Changing a minibinder against RNA 3'-terminal-phosphate cyclase (ATP), one mutant at a time

The target was RNA 3'-terminal-phosphate cyclase (ATP) from Pseudomonadota, and the sequence shown may be only one domain of it.

Target sequence: MIRIDGSFGEGGGQIVRTALALSCITGKSFEIYNIRKGRKKPGLRPQHLTGVRAAKAISGAVVKGDALDSTKLSFSPGKVRGGNIASMYRS

Starting binder, a minibinder and the first current lead: NEILVILFGDLPGDKQSKALELFDKMVEKVQKKQKKRKPPSKKERIKDFLKIIIKVMKRMGVSPGSIRVAKQFLKEL

Computed backbone of the complex, before any changes:
């Protein structure tokens, strides 16, 4: 389980997007906390939830904290999904 | 592809297109090298993709927090 401080650096939504994308590619689970803690509207915004739903659909993930304004998110890609994400890049 | 769209979703449309194009070019270079050697393992392909993704993120000016996250995933492989 990879643990991510969502407030590091700019503490923006790109940290969440990066964690989602790379989790799908690697199959590694992550937990992110302090999501956008220093922003005017902290936590997950609608556009971030759209990203979570897309990543869940691609990977079959078990997800916790995928709610508006949540400052914590747990994402565990499914191991029973057909096909390997890396093999999807073969021509 | 859908995963890269998630990754670069905050970029303006023209920069998102540049990021995807740059990624494709770098993948092509890696694949040319692999044709001269034994086929890479699944793990090696994933590592190569992450390294390329980090390079693209840096060139697109993606935040330091996101680069740190990408390096964490690479380390866990």
């Amino acid at each position: 389980m990879i643990r991510i401080d969502g407030s590091f650096g700019e503490g923006g939504g790109q940290i969440v997007r990066t964690a989602l994308a790379l989790s799908c590619i690697t199959g590694k689970s992550f937990e992110i906390y302090n999501i956008r803690k220093g922003r005017k509207k902290p936590g997950l915004r609608p556009q971030h939830l759209t990203g979570v739903r897309a990543a869940k659909a691609i990977s079959g993930a078990v997800v916790k904290g995928d709610a508006l304004d949540s400052t914590k998110l747990s994402f565990s890609p499914g191991k029973v999904r057909g096909g390997n994400i890396a093999s999807m890049y073969r021509s | 592809n859908e995963i890269l769209v998630i990754l670069f979703g905050d970029l303006p449309g023209d920069k998102q297109s540049k990021a995807l194009e740059l990624f494709d070019k770098m993948v092509e270079k890696v694949q040319k090298k692999q044709k001269k050697r034994k086929p890479p393992s699944k793990k090696e392909r994933i590592k190569d993709f992450l390294k390329i993704i980090i390079k693209v993120m840096k060139r697109m000016g993606v935040s330091p927090g996101s680069i740190r996250v990408a390096k964490q995933f690479l380390k866990e492989l």

Nobody measured binding here: the structures and the effects described are all the output of a structure prediction model.

The first mutant carried three swaps, p.Met57Asp, p.Ser63Glu and p.Phe73Tyr. In the starting binder, Met57 on the third helix lay against the target's Thr18, and Ser63, in the loop before the fourth helix, lay against Glu10. Phe73 on the fourth helix filled a largely greasy pocket made by the target's Ile2, Ala19, Leu22, Ser23, Thr26, Lys28 and Phe30. Due to these swaps together, the interaction was predicted to be undermined, so the starting binder stayed the current lead. Asp57 had no steady contact with the target, and Glu63 brought a negative charge close to the target's own negative Glu10. Tyr73 stayed in the pocket and its side chain hydrogen-bonded to the backbone of Ala19, but it no longer touched Lys28 or Phe30. A likely reason is the charge placed at positions 57 and 63, though the trial could not separate these from the new hydroxyl at 73.

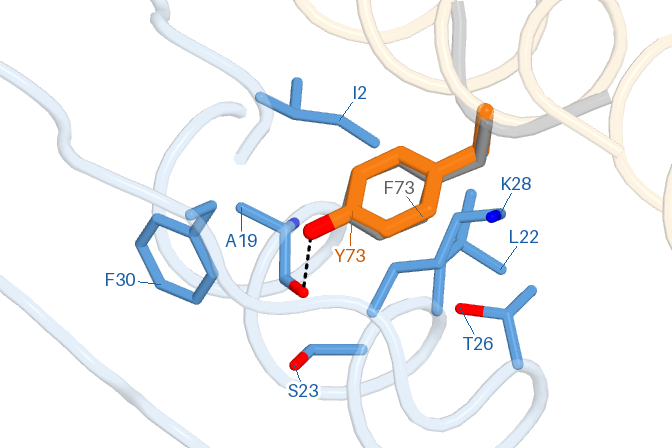
Close-up of p.Phe73Tyr, with the old side chain in gray, the new one in orange and the target's residues, among them Ile2, Leu22 and Phe30, in blue. Each close-up shows one of several predicted models, with close polar atoms joined by dashes; the text goes by what most predictions agree on, which may be fewer bonds.

The next mutant had a single swap, p.Ala70Met, on the fourth helix. Ala70 made only light contact with the target's Thr18 and Leu22. According to the structural model, p.Ala70Met left binding to the target unaffected, and it was not carried forward. Met70 lay more firmly against Leu22, and the binder's Leu50 moved onto Leu22 as well, while Ile53 came away from it. The side chain of Ser66 also lost its hydrogen bond to the backbone of the target's Ile15. Perhaps the larger greasy side chain gained about as much as its neighbors gave up.

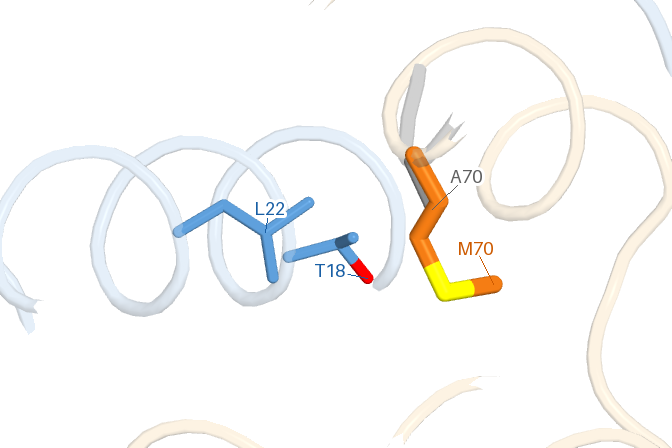
Close-up of p.Ala70Met beside the target's Thr18 and Leu22.

Position 10, in the loop after the first helix, came next, with p.Asp10Asn. Asp10 formed a salt bridge with the target's Arg17 and lay against it. The binder was altered by p.Asp10Asn, and its predicted grip on the target was thereby kept much as it was. The current lead did not change. Asn10 still rested on Arg17, but without a charge it could not form the salt bridge. The backbone of Ile6 also lost its hydrogen bond to Arg17, and Ser66 lost its bond to the backbone of Ile15. The salt bridge therefore seems to have counted for little in the prediction, perhaps because a charge pair exposed to water often gains little.

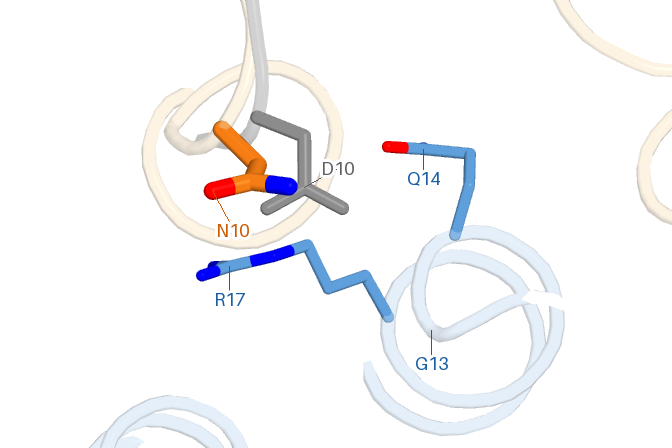
Close-up of p.Asp10Asn near the target's Gln14 and Arg17.

The following mutant carried p.Phe49Ile, on the third helix. Phe49 lay against the target's Tyr89 and had no other steady contact. Once the p.Phe49Ile variant was adopted, the binder was predicted to bind the target more tightly, and it became the current lead. Ile49 touched Ile25 and Met88 as well as Tyr89, and the neighboring Asp48 gained a hydrogen bond to Tyr89. Ser66 lost its contact with Thr18. Because this swap was made alone, the gain can be put down to it. The likely reason is that the smaller, branched greasy side chain suited a site where several apolar residues meet.

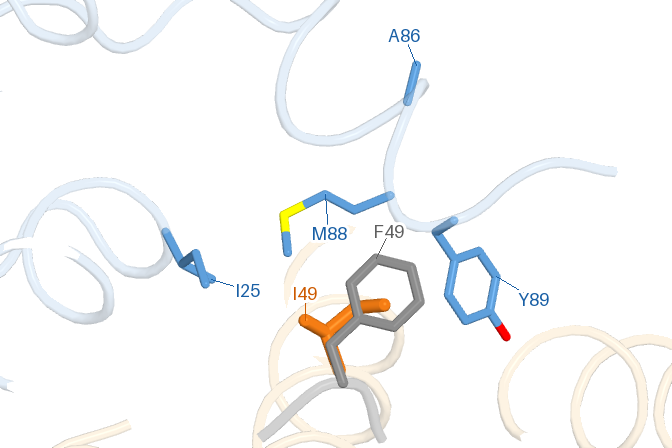
Close-up of p.Phe49Ile with the target's Ile25, Met88 and Tyr89.

On top of Ile49, three swaps were then made together: p.Val5Asp, p.Asp10Ser and p.Leu50Ile. Val5, on the first helix, had no steady contact with the target. Asp10 held its salt bridge with Arg17, and Leu50, on the third helix, lay against Ile25 and Thr26. The outcome of the three swaps was a predicted gain in binding to the target, and all three were carried forward. Ser10 hydrogen-bonded to the target's Gln14 and still rested on Arg17. Asp5 touched nothing steadily, and Ile50 made only slight contact with Leu22 and Thr26. At the other end of the interface, Asn1 now lay against Met88. The new polar contact at Gln14 may have helped, but the three swaps were never tested apart.

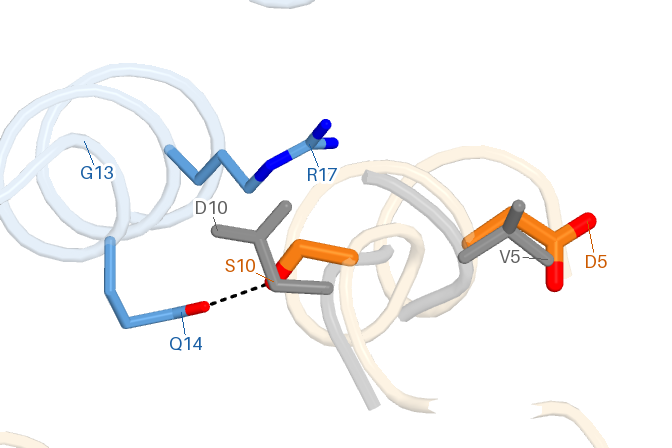
Close-up of p.Asp10Ser and p.Val5Asp, with the target's Gln14 and Arg17.

Near the start of the chain, p.Glu2Pro was made by itself. Glu2 sat in the loop before the first helix, against the target's Ile58. Introducing p.Glu2Pro was predicted to leave binding to the target intact, with no clear change either way, and the current lead kept Glu2. Pro2 rested on the same Ile58. The contact there was with a greasy residue, so losing the negative charge probably cost nothing.

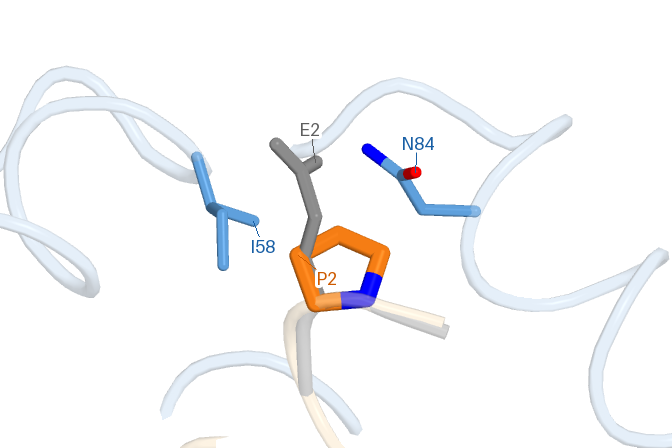
Close-up of p.Glu2Pro by the target's Ile58 and Asn84.

The fourth helix was then changed at three places: p.Val69His, p.Phe73Lys and p.Glu76Met. Val69 lay against the target's Ile4, Thr18 and Ala19, Phe73 filled its pocket, and Glu76 touched Ile2. Due to these swaps, the interaction was predicted to be badly undermined, a large loss, and none was kept. The model could no longer place the binder on the target with confidence, so there were no new contacts to read. The likeliest reason is that a charged lysine and a polar histidine do not suit greasy surroundings, but the shares of the three swaps remain unknown.

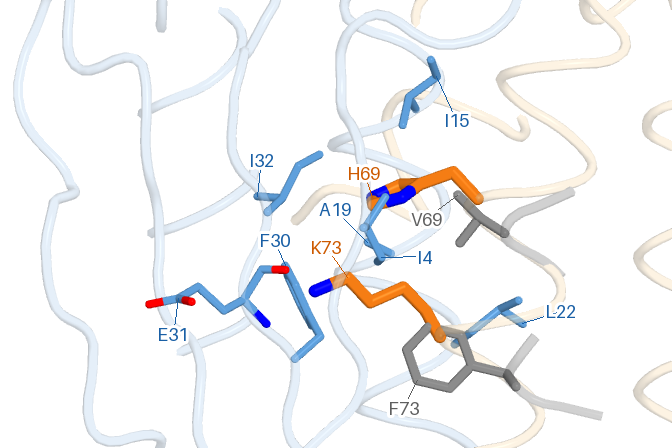
Close-up of p.Phe73Lys and p.Val69His, the variant laid onto the earlier design's pose, with target residues including Ile4, Leu22 and Phe30.

Four swaps followed in one mutant: p.Val30Ala and p.Gln31Arg on the second helix, and p.Gly65Ala and p.Gln72Arg on the fourth. Val30 touched the target's Tyr89 only lightly. Gln31 lay against Tyr89, and its side chain hydrogen-bonded to that residue's backbone. The backbone of Gly65 bonded to Glu10, while Gln72 rested on Ile2 with its side chain bonded to the backbone of Arg3. According to the structural model, the four swaps increased binding to the target, and all were carried forward. Ala65 gave up the bond to Glu10 but lay against Phe8 and Ile15. Arg31 reached Tyr89 and Ser91, Arg72 kept both of its predecessor's contacts, and Ala30 had none that held. The small apolar contact made by Ala65 is one plausible source of the gain, but no single swap can be credited.

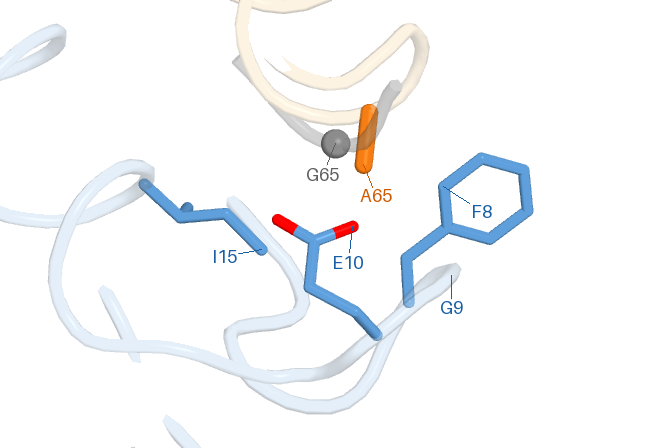
Close-up of p.Gly65Ala near the target's Phe8, Glu10 and Ile15.

The next mutant combined p.Ile3His and p.Leu7Tyr, on the first helix, with p.Arg68Asn on the fourth. Ile3 sat among the target's Ala21, Cys24, Ile25, Ile58 and Met88. Leu7 lay against Thr18 and Ala21, with its backbone bonded to Gln14, and Arg68 lay against Phe8. The binder was altered by these three swaps, and its predicted grip on the target was thereby greatly loosened. The current lead stayed as it was. His3 kept only Ile25, Tyr7 kept Thr18 and Ala21 but lost the backbone bond, and Asn68 had no steady contact. Ser63 gained bonds to Gln14, which evidently did not make up the difference. Putting a polar ring in place of Ile3 in an apolar setting is a likely part of the cause, though the swaps were not separated.

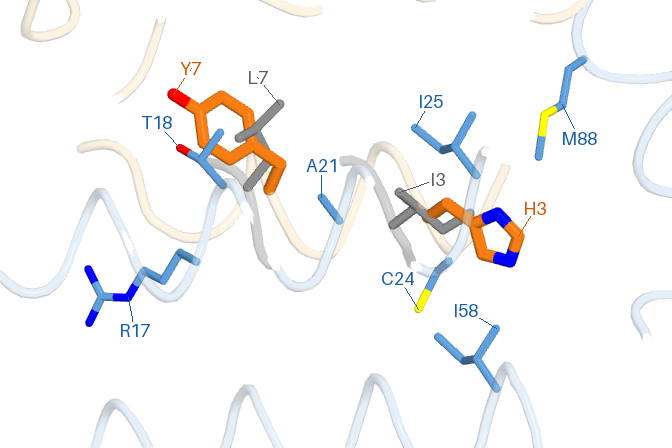
Close-up of p.Ile3His and p.Leu7Tyr among target residues including Ala21, Ile25 and Met88.

The second and third helices were changed next, through p.Phe23Tyr, p.Gln34Lys, p.Lys42Leu and p.Arg45Met. Phe23 lay against the target's Met88, Gln34 had no steady contact, Lys42 touched Tyr89 lightly and Arg45 lay against Tyr89. Once the variant with these four swaps was adopted, the binder was predicted to bind the target more tightly, and it became the current lead. Leu42 now rested on Ile85, and Met45 on both Ile85 and Tyr89. The side chain of Tyr23 hydrogen-bonded to the backbone of Met88, and Lys34 touched Tyr89 slightly. Replacing two positive side chains with greasy ones beside Ile85 probably helped, but the four swaps arrived together.

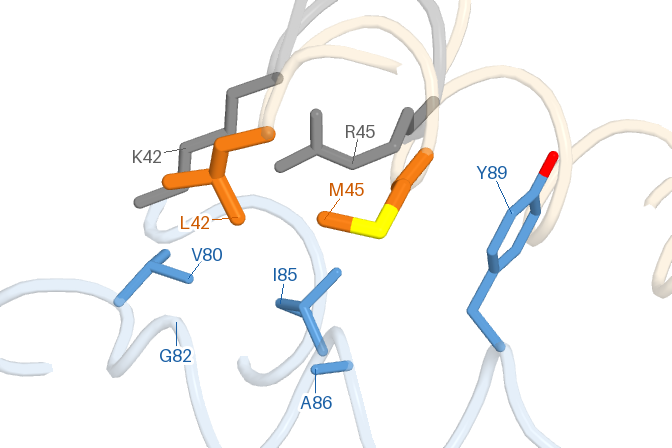
Close-up of p.Arg45Met and p.Lys42Leu, with the target's Ile85 and Tyr89 among the residues drawn.

Position 42 was then changed alone, by p.Leu42Ile. Leu42 lay against the target's Ile85. The outcome of p.Leu42Ile was no real change in predicted binding to the target, and Leu42 stayed in the current lead. Ile42 touched Gly82 as well as Ile85. Both side chains are greasy and of the same size, which may be why they served alike.

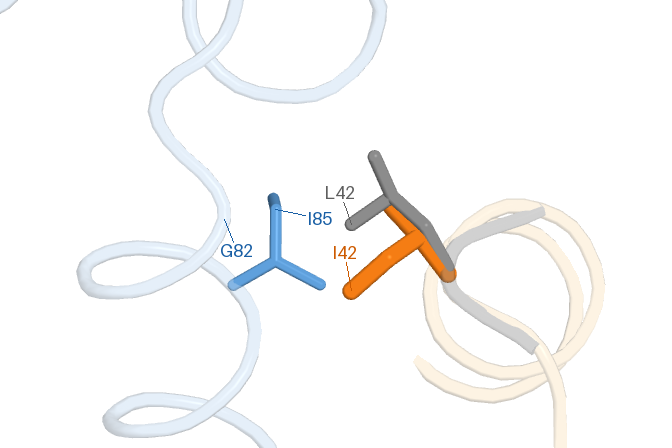
Close-up of p.Leu42Ile by the target's Gly82 and Ile85.

Three scattered swaps came next: p.Ser10Gln, p.Arg31Val and p.Met45Phe. Ser10 was bonded to the target's Gln14 and rested on Arg17. Arg31 lay against Tyr89 with its positive charge close to that of Arg90, and Met45 lay against Ile85 and Tyr89. Introducing the three swaps was predicted to leave binding to the target intact, and none was carried forward. Gln10 bonded to Arg17 instead of Gln14, Val31 stayed on Tyr89, and Phe45 added Met88 to its contacts. Asn1 gained hydrogen bonds to the backbone of Ser87 and Arg90, while Asp48 lost its bond to Tyr89. Gains and losses may have offset each other.

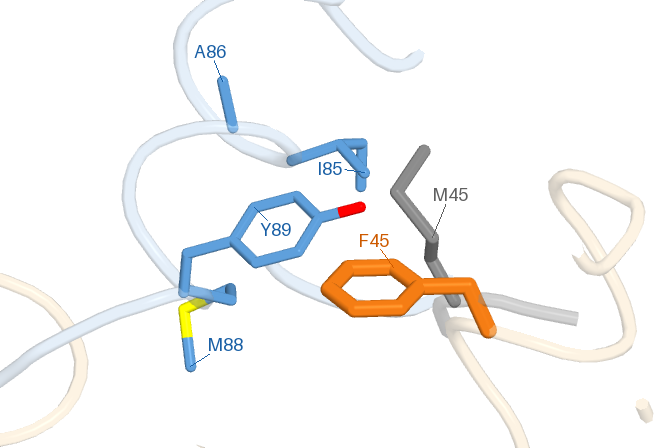
Close-up of p.Met45Phe with the target's Ile85, Met88 and Tyr89.

A single swap on the third helix followed, p.Asp48Asn. Asp48 hydrogen-bonded to the target's Tyr89 and lay against it. Due to p.Asp48Asn, the interaction was predicted to be essentially undisturbed, and Asp48 remained in the current lead. Asn48 made the same bond and the same contact. Both side chains can hydrogen-bond, so the negative charge itself was probably not needed here.

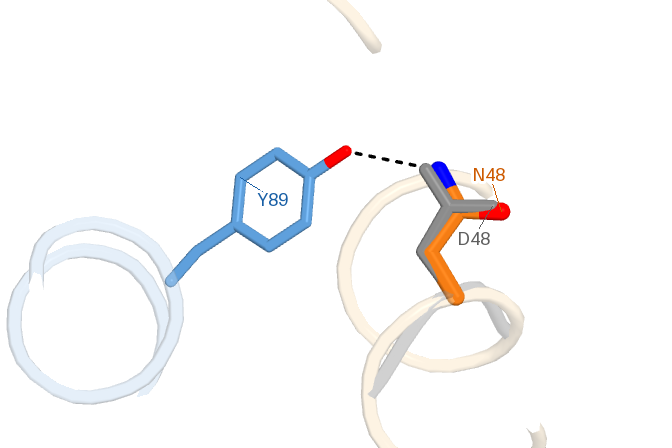
Close-up of p.Asp48Asn beside the target's Tyr89.

At the end of the fourth helix, p.Glu76Trp was also tried alone. Glu76 lay against the target's Ile2, and its backbone bonded to Lys28. According to the structural model, p.Glu76Trp left binding to the target unaffected, and it was not kept. Trp76 had only a light contact with Lys28, and Arg72 came away from Ile2. On contacts alone a loss might have been expected, so they do not explain this result.

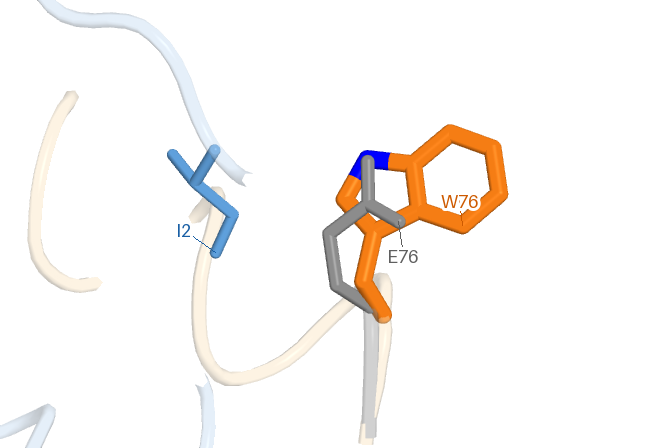
Close-up of p.Glu76Trp near the target's Ile2.

Another mutant joined three swaps on the second helix, p.Asp24Thr, p.Val27Trp and p.Arg31Phe, to p.Phe73Gln on the fourth. Asp24 lay against the target's Ser91, Val27 against Tyr89 and Ser91, and Arg31 against Tyr89, while Phe73 filled its pocket. The binder was altered by these four swaps, and its predicted grip on the target was thereby greatly loosened. The current lead did not change. Once more the model gave no trustworthy placement, so the new contacts cannot be described. A polar glutamine in the greasy pocket is a likely contributor, though the two bulky aromatic swaps may have mattered too.

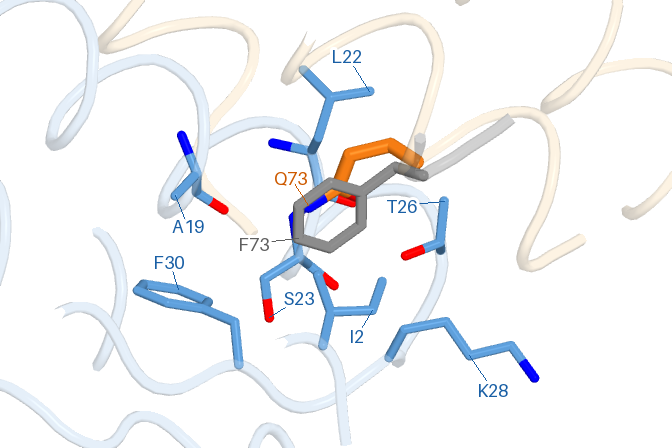
Close-up of p.Phe73Gln, the variant laid onto the earlier design's pose, with target residues including Ile2, Leu22 and Phe30.

Three edge positions were changed next, by p.Asn1Ser, p.Glu2Pro and p.Ser66Ala. Asn1 touched the target's Ser87 and Met88 lightly, and Glu2 lay against Ile58. Ser66, on the fourth helix, lay against Gln14, with its side chain bonded to the backbone of Ile15. Once the variant with these three swaps was adopted, the binder was predicted to bind the target about as before, so the current lead was retained. Ser1 still touched Met88, Pro2 still rested on Ile58, and Ala66 stayed on Gln14 without the hydrogen bond. That bond may have contributed little, since no clear loss followed its removal.

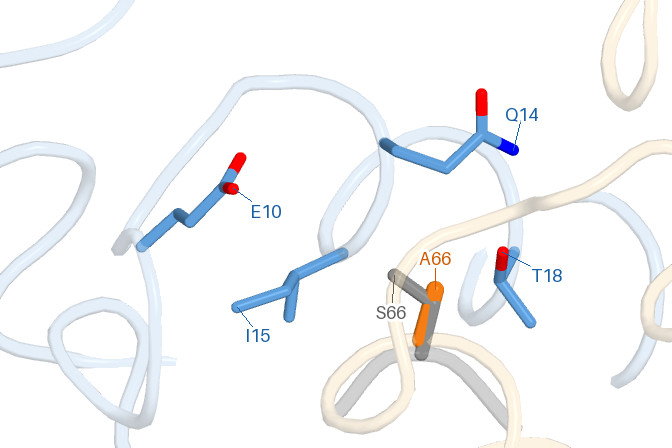
Close-up of p.Ser66Ala, with the target's Gln14 and Ile15 among the residues drawn.

The first helix was changed again with p.Leu4Met, p.Leu7Asn and, in the loop after it, p.Gly9Tyr, together with p.Glu76Met on the fourth helix. Leu4 lay against the target's Met88. Leu7 lay against Thr18 and Ala21 with its backbone bonded to Gln14, Gly9 touched Arg17 lightly, and Glu76 rested on Ile2. The outcome of the four swaps was a large predicted loss of binding to the target, and none was kept. Met4 stayed on Met88, Tyr9 lay against Arg17, and Met76 touched Ile2 and Lys28. Asn7 kept the backbone bond and added side-chain bonds to Gln14 and Thr18, but it no longer lay against Thr18. Trading a greasy side chain for a polar one at position 7 is a reasonable suspect, but it was not isolated.

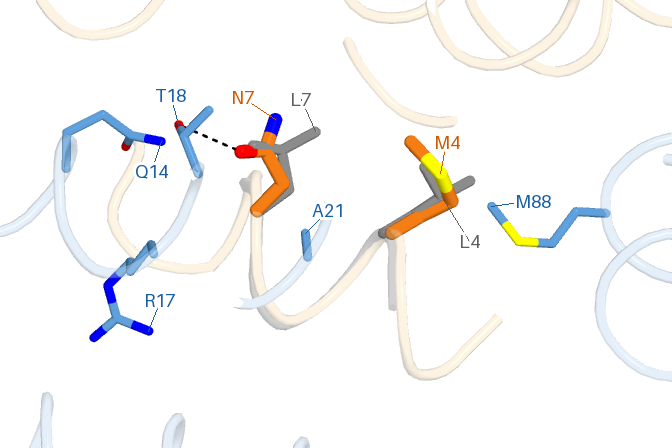
Close-up of p.Leu7Asn and p.Leu4Met, with target residues including Gln14, Thr18 and Met88.

Three swaps on the third helix followed: p.Leu42Ile again, now with p.Asp48Thr and p.Ile53Val. Leu42 lay against the target's Ile85, Asp48 bonded to Tyr89 and rested on it, and Ile53 touched Ile25 slightly. Introducing the three swaps was predicted to leave binding to the target intact, and the current lead stayed the same. Ile42 touched Gly82 and Ile85 only lightly, Thr48 kept its contact with Tyr89 but not the bond, and Val53 had no steady contact. Arg31 gained a bond to the backbone of Arg90. The swaps were modest in size and left position 42 greasy, which may be why little changed.

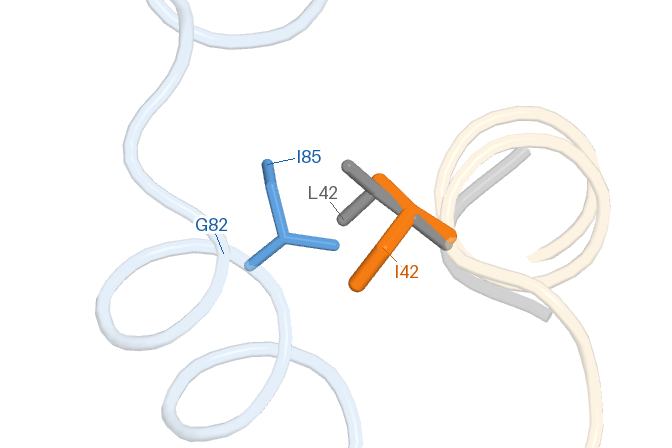
Close-up of p.Leu42Ile, from the mutant that also carried p.Asp48Thr and p.Ile53Val, by the target's Gly82 and Ile85.

The next mutant carried p.Leu7Tyr, p.Tyr23Ile, p.Glu28Gln and p.Leu77Tyr. Leu7 had the contacts already described, and the side chain of Tyr23 was bonded to the backbone of the target's Met88. Glu28, on the second helix, had no steady contact, and Leu77, at the end of the chain, lay against Thr26. Due to these four swaps, the interaction was predicted to be severely undermined, and the current lead stood. Tyr7 lay against Arg17 and Thr18 but lost Ala21 and its backbone bond, and Ile23 had no steady contact. Gln28 gained a bond to the backbone of Ser91, and Tyr77 stayed on Thr26. The larger, more polar Tyr7 probably fitted its greasy site poorly, and the lost bond at position 23 may have added to the damage.

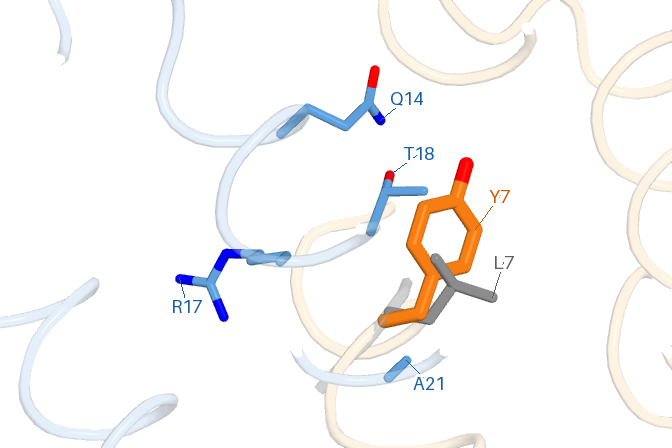
Close-up of p.Leu7Tyr, with the target's Gln14, Arg17, Thr18 and Ala21.

That was the end of the run. The best binder overall was the mutant that brought in Tyr23, Lys34, Leu42 and Met45, on top of Asp5, Ser10, Ala30, Arg31, Ile49, Ile50, Ala65 and Arg72 from earlier leads. It was predicted to bind far better than the starting binder.

Best binder overall: NEILDILFGSLPGDKQSKALELYDKMVEKARKKKKKRKPPSLKEMIKDIIKIIIKVMKRMGVSPASIRVAKRFLKEL

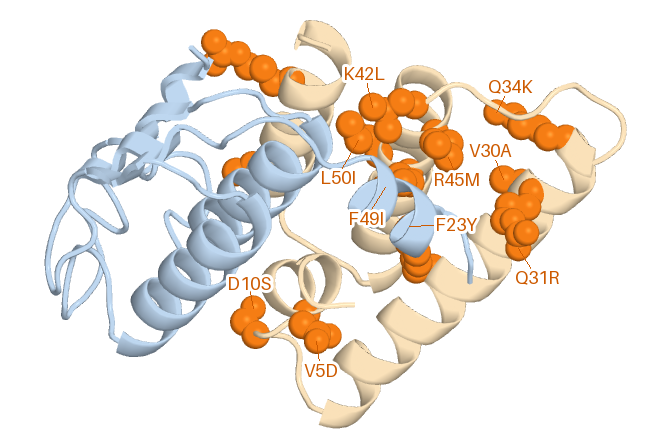
The whole final complex, with the target in pale blue, the binder in pale orange and the side chains that differ from the start as orange spheres.

What the predictions favored for this target was a greasy core with a more forgiving rim. Position 73 needed a large, fully apolar aromatic side chain, and phenylalanine served. Tyrosine, lysine and glutamine there all appeared in weaker mutants, though always with other swaps. Position 7 favored leucine, since tyrosine and asparagine appeared only in mutants with large losses. Isoleucine at 3 and valine at 69 also sat in greasy surroundings, and each was replaced only once, in a group that lost heavily.

Facing the target's Ile25, Ile85, Met88 and Tyr89, the third helix favored medium-sized greasy side chains. Isoleucine at 49 had the clearest support, because it was tested alone. Leucine or isoleucine suited position 42, and methionine or phenylalanine position 45.

Other places were more tolerant. Asparagine could replace aspartate at 10 or 48 with no clear change, proline could replace glutamate at 2, and methionine could replace alanine at 70. Position 76 is less certain: tryptophan was tolerated alone, while methionine appeared only in groups that failed.

The predictions therefore advise keeping polar or charged side chains out of the greasy pockets, avoiding negative charge near the target's Glu10, and not counting on an added hydrogen bond to make up for lost apolar contact. Where swaps were made together, testing them one at a time would show which mattered.